Engineer: The target is bacterial methylglyoxal synthase. The site is a mostly helical surface with adjoining loops and strands, and the binder is an 80-residue minibinder.

Target sequence: MPKRIAIIAHDGKKGELVEWARRERERLARHQLVATATTGRTLQEALGLEVACVRSGPQGGDAQIAAMVVEGRIDAVIFLVDPLYAHPHEPDIRTVMRLCNVHNVPLATNLATASMVLRGLEEE

Starting binder: SDEEEDEEDYLRYFNAEDLEGNRRLLRRLIRVMEREIRRQRRRAANGSGGGSYTAEDDYYDEYVLRRLRRQLREVERALQ

Here is the predicted structure of the unmutated complex.
Amino acid sequence: MPKRIAIIAHDGKKGELVEWARRERERLARHQLVATATTGRTLQEALGLEVACVRSGPQGGDAQIAAMVVEGRIDAVIFLVDPLYAHPHEPDIRTVMRLCNVHNVPLATNLATASMVLRGLEEE
Amino acid sequence: SDEEEDEEDYLRYFNAEDLEGNRRLLRRLIRVMEREIRRQRRRAANGSGGGSYTAEDDYYDEYVLRRLRRQLREVERALQ
Repeated sequence: MPKRIAIIAHDGKKGELVEWARRERERLARHQLVATATTGRTLQEALGLEVACVRSGPQGGDAQIAAMVVEGRIDAVIFLVDPLYAHPHEPDIRTVMRLCNVHNVPLATNLATASMVLRGLEEE
Repeated sequence: SDEEEDEEDYLRYFNAEDLEGNRRLLRRLIRVMEREIRRQRRRAANGSGGGSYTAEDDYYDEYVLRRLRRQLREVERALQ
């Protein structure tokens, strides 16, 4: 059964995301992908993945993903955070991560964990 | 059913030109977050929601809610 995976990557992490997604392309393509706008475009253009895009992070896409997590519409979140990222998005980031914990949604903040999550979703 | 209608709502994220759809989605997301914040506040007040919901968490959740409300106002203005 396909799952819905939310993917958020700060600009400084997008290169790593693309390389990881290239390696995991076949597994990712089995699922419904939701991403912030620039992350989603990056994955679409680099790899031809189908990705539903919410607004960009600066335009509040993280808030949209947070609410979707609460609603039970997201099966896993991959959120690649650049520790040096600009402060104005910090509340959205913190809320997404906390709500994943509250709602028991798998959360990967690094790519090794993302790989484990992706494989684990297939067993369920 | 509700699941099929919800799927269409999520797909609207790709269509910035669908202002009516975006308005409906944002209204739903706001209700979802309002309910969640009330839930977390009740758990914290009862003492059993325990060590995870702090004043800082509440501030961040309210920030997210205000952000969604701003987005809704933008869409509503565009519909006028």

Analyst: Every structure and outcome here is computed rather than measured. Substitutions are always in the binder, and each mutant is compared with the template, the best design so far.

Engineer: Take R to Y at position 28 and V to A at 64. R28 salt-bridges target E71 near target R73; V64 touches target A63. Claim: this mutant binds better. Agree or disagree?

Analyst: Disagree; predicted binding is worse, with no reliable placement. Losing the bridge or shrinking the valine could each be responsible.

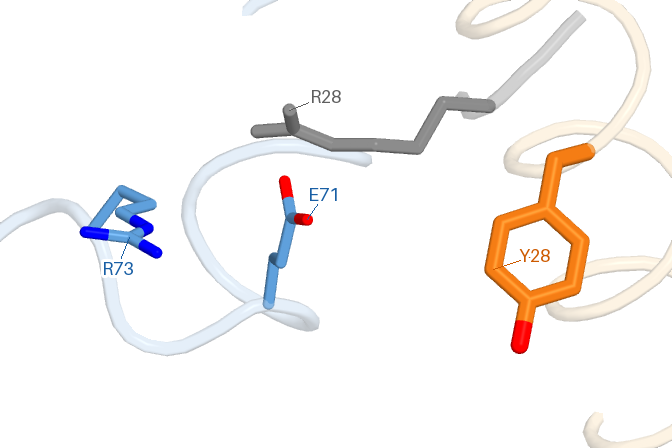
R to Y at 28, overlaid on the template pose, with the old side chain gray, the new orange, and target E71 and R73 blue. In every panel, a dashed line is a polar contact in that particular model; the discussion ignores those that don't recur across predictions.

Engineer: Q to R at position 40, where glutamine grazes target R98 and V102. Is binding up, down or flat?

Analyst: Sharply down, in the prediction, and the pose is uncertain. The added positive charge may repel target R98.

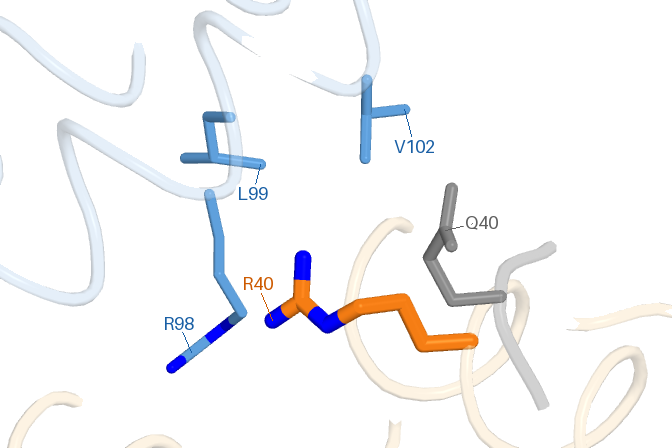
Q to R at 40, with target R98, L99 and V102.

Engineer: Y10 rests against target M68 and R73 and hydrogen-bonds to target E71. Does Y to F at position 10 compromise recognition?

Analyst: No, predicted recognition is about the same. Phenylalanine retains the target R73 contact, so the hydroxyl seems dispensable. The template keeps tyrosine.

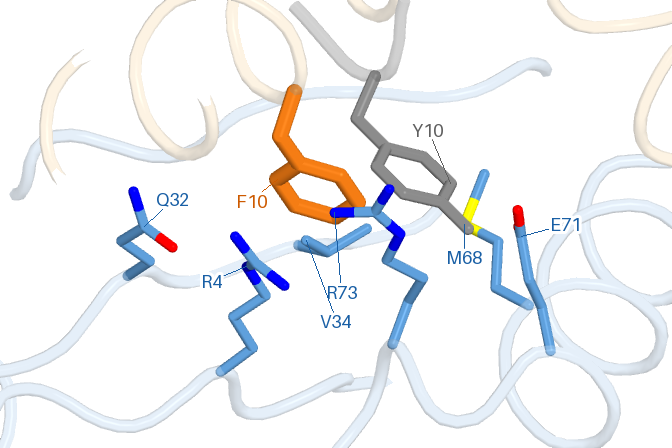
Y to F at 10, with target M68, E71 and R73.

Engineer: V32, in the second helix, sits against target V70 and E71. Does V to F at position 32 destabilize the association?

Analyst: Yes, the modelled association is far less stable, without a dependable pose. The ring probably overfills the space.

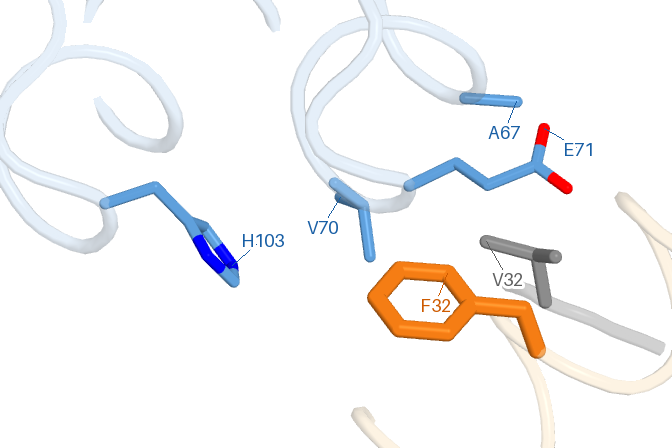
V to F at 32, overlaid on the template pose, with target V70 and E71.

Engineer: Consider E to T at position 7 with D to N at 61. E7 salt-bridges target R4 and hydrogen-bonds to target Q32; D61 salt-bridges target R98. Would you agree this binds better?

Analyst: No, it is predicted to bind far worse, and its placement is unclear. Removing two acids that pair with arginines may explain it.

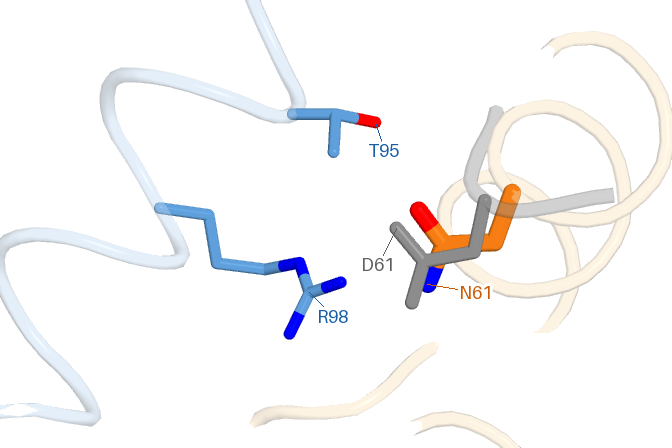
D to N at 61, overlaid on the template pose, with target T95 and R98.

Engineer: Y to H at position 63, where tyrosine touches target P91 and hydrogen-bonds to the target's P88 backbone. Up, down or flat?

Analyst: Predicted binding is flat, so tyrosine stays. Histidine makes no lasting contact, suggesting those interactions contribute little.

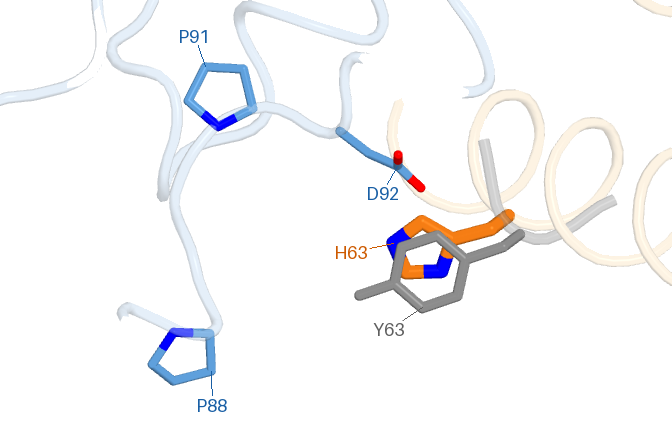
Y to H at 63, with target P88 and P91.

Engineer: Y60 hydrogen-bonds to target R94. Does Y to F at position 60 impair recognition?

Analyst: No, computed recognition is essentially unaffected. Phenylalanine lies against target P91 and R94, so ring packing may suffice. The template is unchanged.

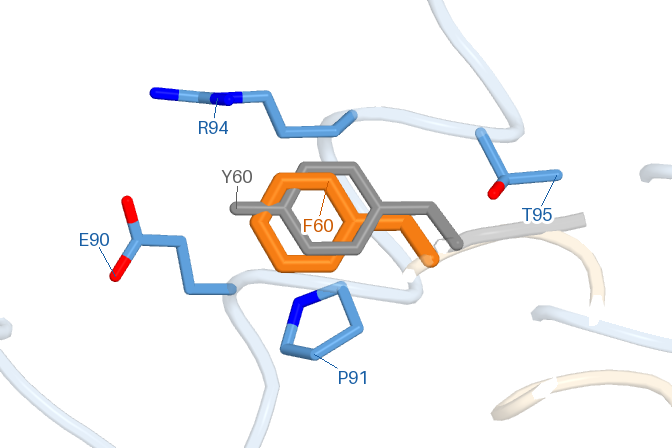
Y to F at 60, with target P91 and R94.

Engineer: Now A to G at position 16 with R to E at 67. Loop residue A16 has no persistent contact; R67 hydrogen-bonds to the target's P58 backbone. Is the association less stable?

Analyst: No, it is predicted to be far more stable, and this becomes the template. G16 still lacks a persistent contact, while E67 meets target G60 and A63. Binder L11 reaches target R4, and binder R70 hydrogen-bonds to the target's Q59 backbone, despite nearing target R55. Glycine may relax the loop, and glutamate may suit this arginine-rich site, but neither can be credited alone.

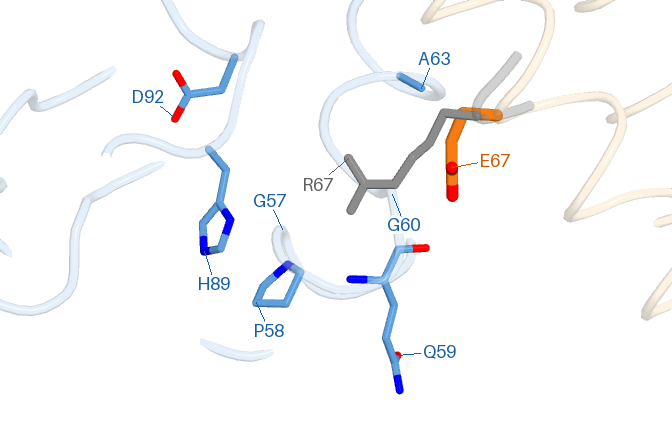
R to E at 67, with target P58, G60 and A63.

Engineer: E7 salt-bridges target R4. Claim: E to Q at position 7 improves binding. Agree or disagree?

Analyst: Disagree; predicted binding is about equal, and E7 stays. Glutamine holds no contact, binder L29 gains target Q64, and binder F14 loses target M68. The bridge seems expendable, which casts suspicion on position 61 in the earlier pair, though the template differed.

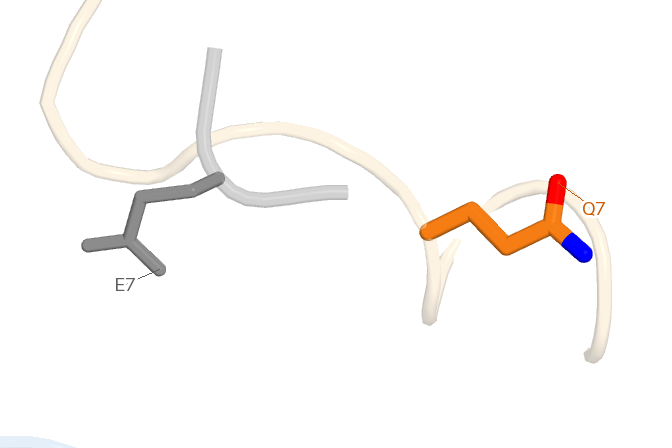
E to Q at 7, the old binder overlaid on the new pose, with no target residue close enough to draw.

Engineer: Y to E at position 60 with E to S at 67. Y60 now touches target P91 and R94; E67 touches target G60 and A63. Up, down or flat?

Analyst: Far down, by prediction, with no trustworthy pose. Losing the ring, the glutamate's packing, or both could be the cause.

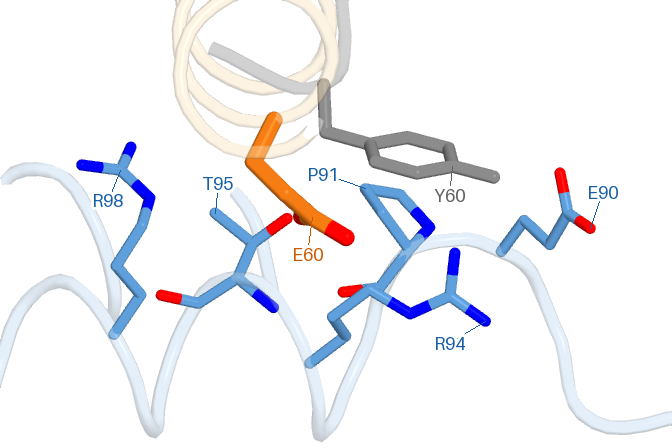
Y to E at 60, overlaid on the template pose, with target P91 and R94.

Engineer: R to Y at position 28 with Q to V at 71. R28 pairs with target E71. Binder Q71 contacts target R55 and hydrogen-bonds to target Q64 and the backbone of target Q59 and G60. Is recognition compromised?

Analyst: Yes, severely in the model, which cannot place the binder reliably. Plausibly the lost polar links matter, since tyrosine lacks the charge and valine's side chain cannot hydrogen-bond.

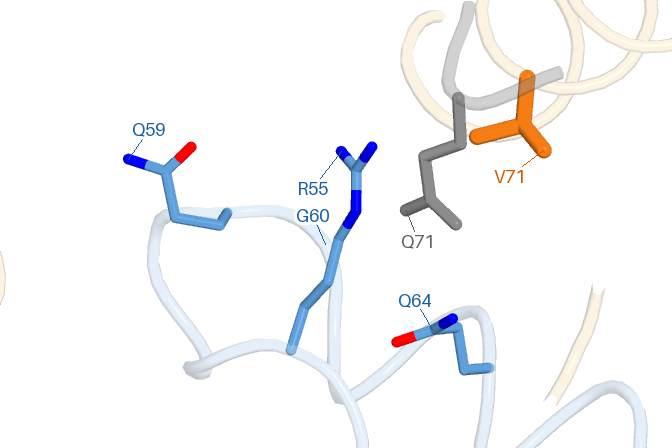
Q to V at 71, with target R55, Q59, G60 and Q64.

Engineer: N22, in the second helix, has no consistent target contact. Does N to M at position 22 make the association less stable?

Analyst: No, predicted stability rises, and M22 joins the template. It lies against target V54 and R55, probably adding nonpolar coverage. Binder L25 gains target M68, and binder L26 and L29 gain target Q64, while binder Y10 and L11 shed some packing.

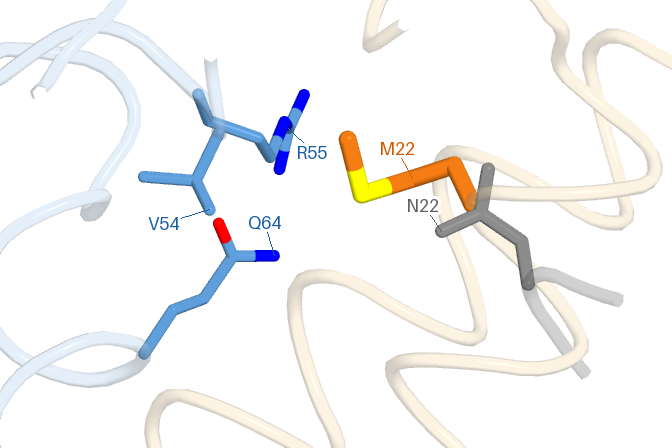
N to M at 22, with target V54 and R55.

Engineer: L to Q at position 26 with M to L at 33. L26 touches target Q64; M33 touches target A67 and V70. Claim: this beats the template. Agree?

Analyst: Disagree; it is expected to bind worse. Q26 hydrogen-bonds to target Q64, but L33 only brushes target L99. Binder M22 and L25 lose their packing, though binder Y10, L11 and F14 gain some. The second helix seems less well seated.

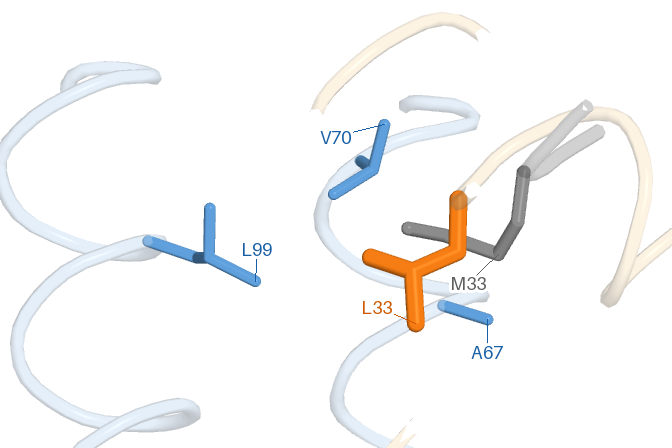
M to L at 33, with target A67, V70 and L99.

Engineer: V to A at position 32 with Y to K at 60. V32 contacts target V70 and E71; Y60 lies along target R94, T95 and R98, hydrogen-bonding to the first. Up, down or flat?

Analyst: Predicted binding is steeply down, with no settled pose. Alanine may leave a gap, and lysine may repel the arginines.

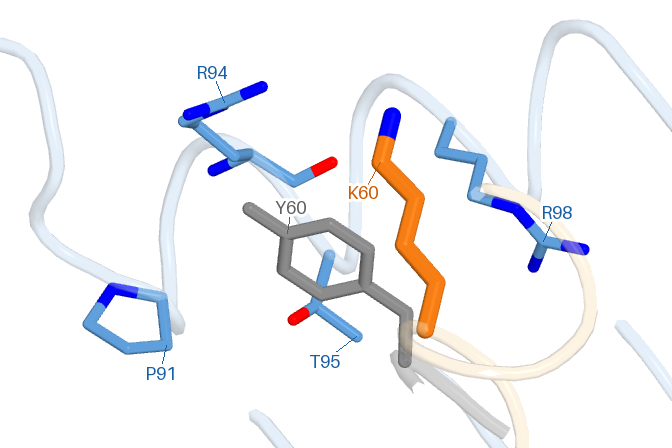
Y to K at 60, overlaid on the template pose, with target R94, T95 and R98.

Engineer: V64, in the third helix, meets target A63. Does V to Y at position 64 compromise recognition?

Analyst: Yes, modelled recognition suffers greatly, and no convincing pose emerges. Tyrosine is probably too large where the helices approach so closely.

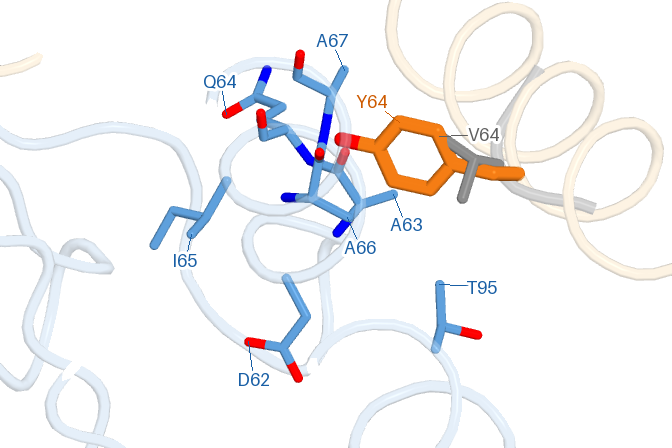
V to Y at 64, overlaid on the template pose, with target A63 and its neighbours.

Engineer: L68, one turn along, rests on target A63 and Q64. Does L to F at position 68 destabilize the association?

Analyst: Yes, computed stability falls sharply, leaving the new contacts uncertain. A rigid ring may not fit where leucine does.

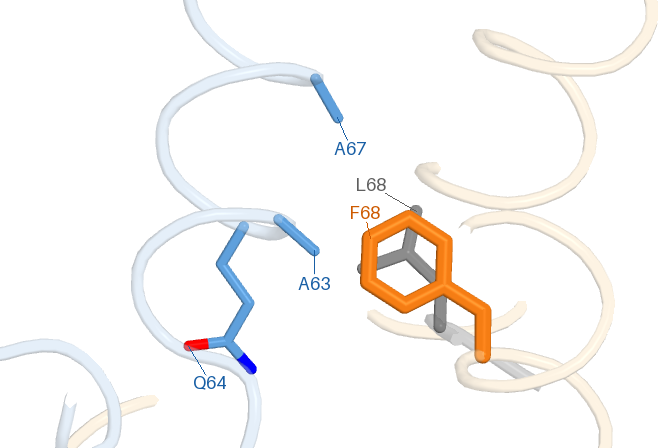
L to F at 68, with target A63, Q64 and A67.

Engineer: E to P at position 4 with M to S at 22. E4 skims target R73; M22 covers target V54 and R55. Agree or disagree that this binds better?

Analyst: Disagree; predicted binding is worse. Neither new residue holds a contact, binder L25 and L26 lose packing, and binder F14 shifts from target C53 to target V54 and Q64. That fits a useful role for methionine, although proline may share the blame.

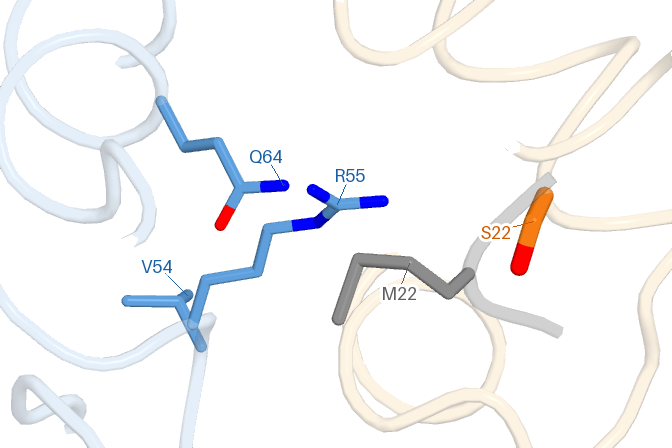
M to S at 22, with target V54 and R55.

Engineer: Q to V at position 71, alone. Glutamine touches target R55 and G60, hydrogen-bonding to the latter's backbone and to target Q64. Up, down or flat?

Analyst: Far down in the prediction, with no reliable pose. This substitution is damaging by itself, probably because it removes those hydrogen bonds.

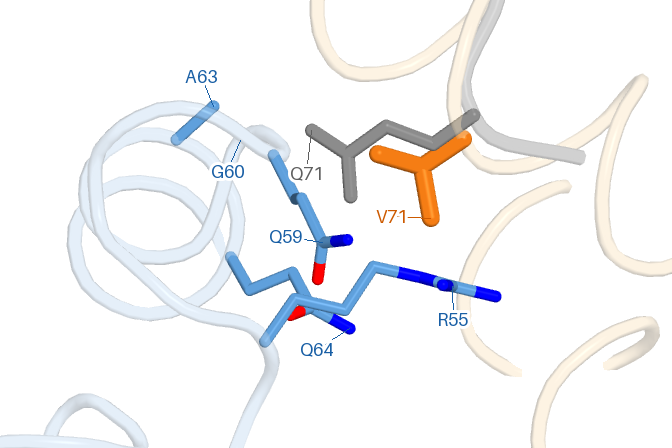
Q to V at 71, with target R55, G60 and Q64.

Engineer: Which design ranks highest overall?

Analyst: The one carrying A to G at position 16, N to M at 22 and R to E at 67, predicted to bind far better than the start. In its confidently modelled interface, binder G16 forms a backbone hydrogen bond with target C53.

Final binder: SDEEEDEEDYLRYFNGEDLEGMRRLLRRLIRVMEREIRRQRRRAANGSGGGSYTAEDDYYDEYVLRELRRQLREVERALQ

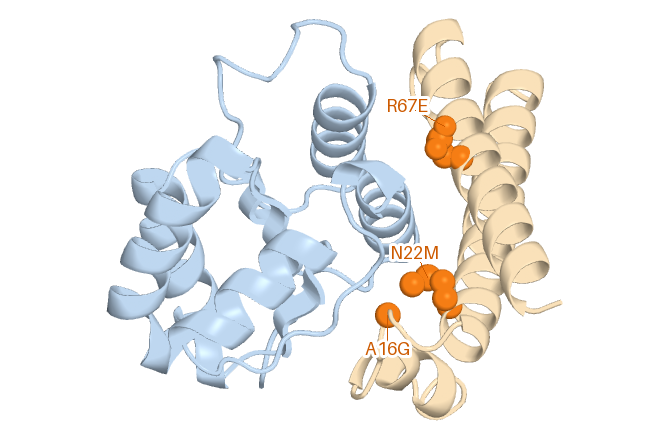
The final complex, target pale blue and binder pale orange, with side chains that differ from the start as orange spheres.

Engineer: What does this target want from a binder?

Analyst: The predictions favor snug aliphatic packing along the target helix from A63 to E71: valines at binder positions 32 and 64, leucine at 68, and probably L26 and M33. Methionine at 22 extends that packing to target V54 and R55, and G16 and E67 are favored together.

Around that core, they favor hydrogen-bonding glutamine at binder position 71. Paired substitutions more tentatively support a ring at 60, an acid at 61 and arginine at 28, while positions 7, 10 and 63 tolerate conservative changes. They argue against aromatics at 32, 64 or 68, valine at 71, and added positive charge near target R98.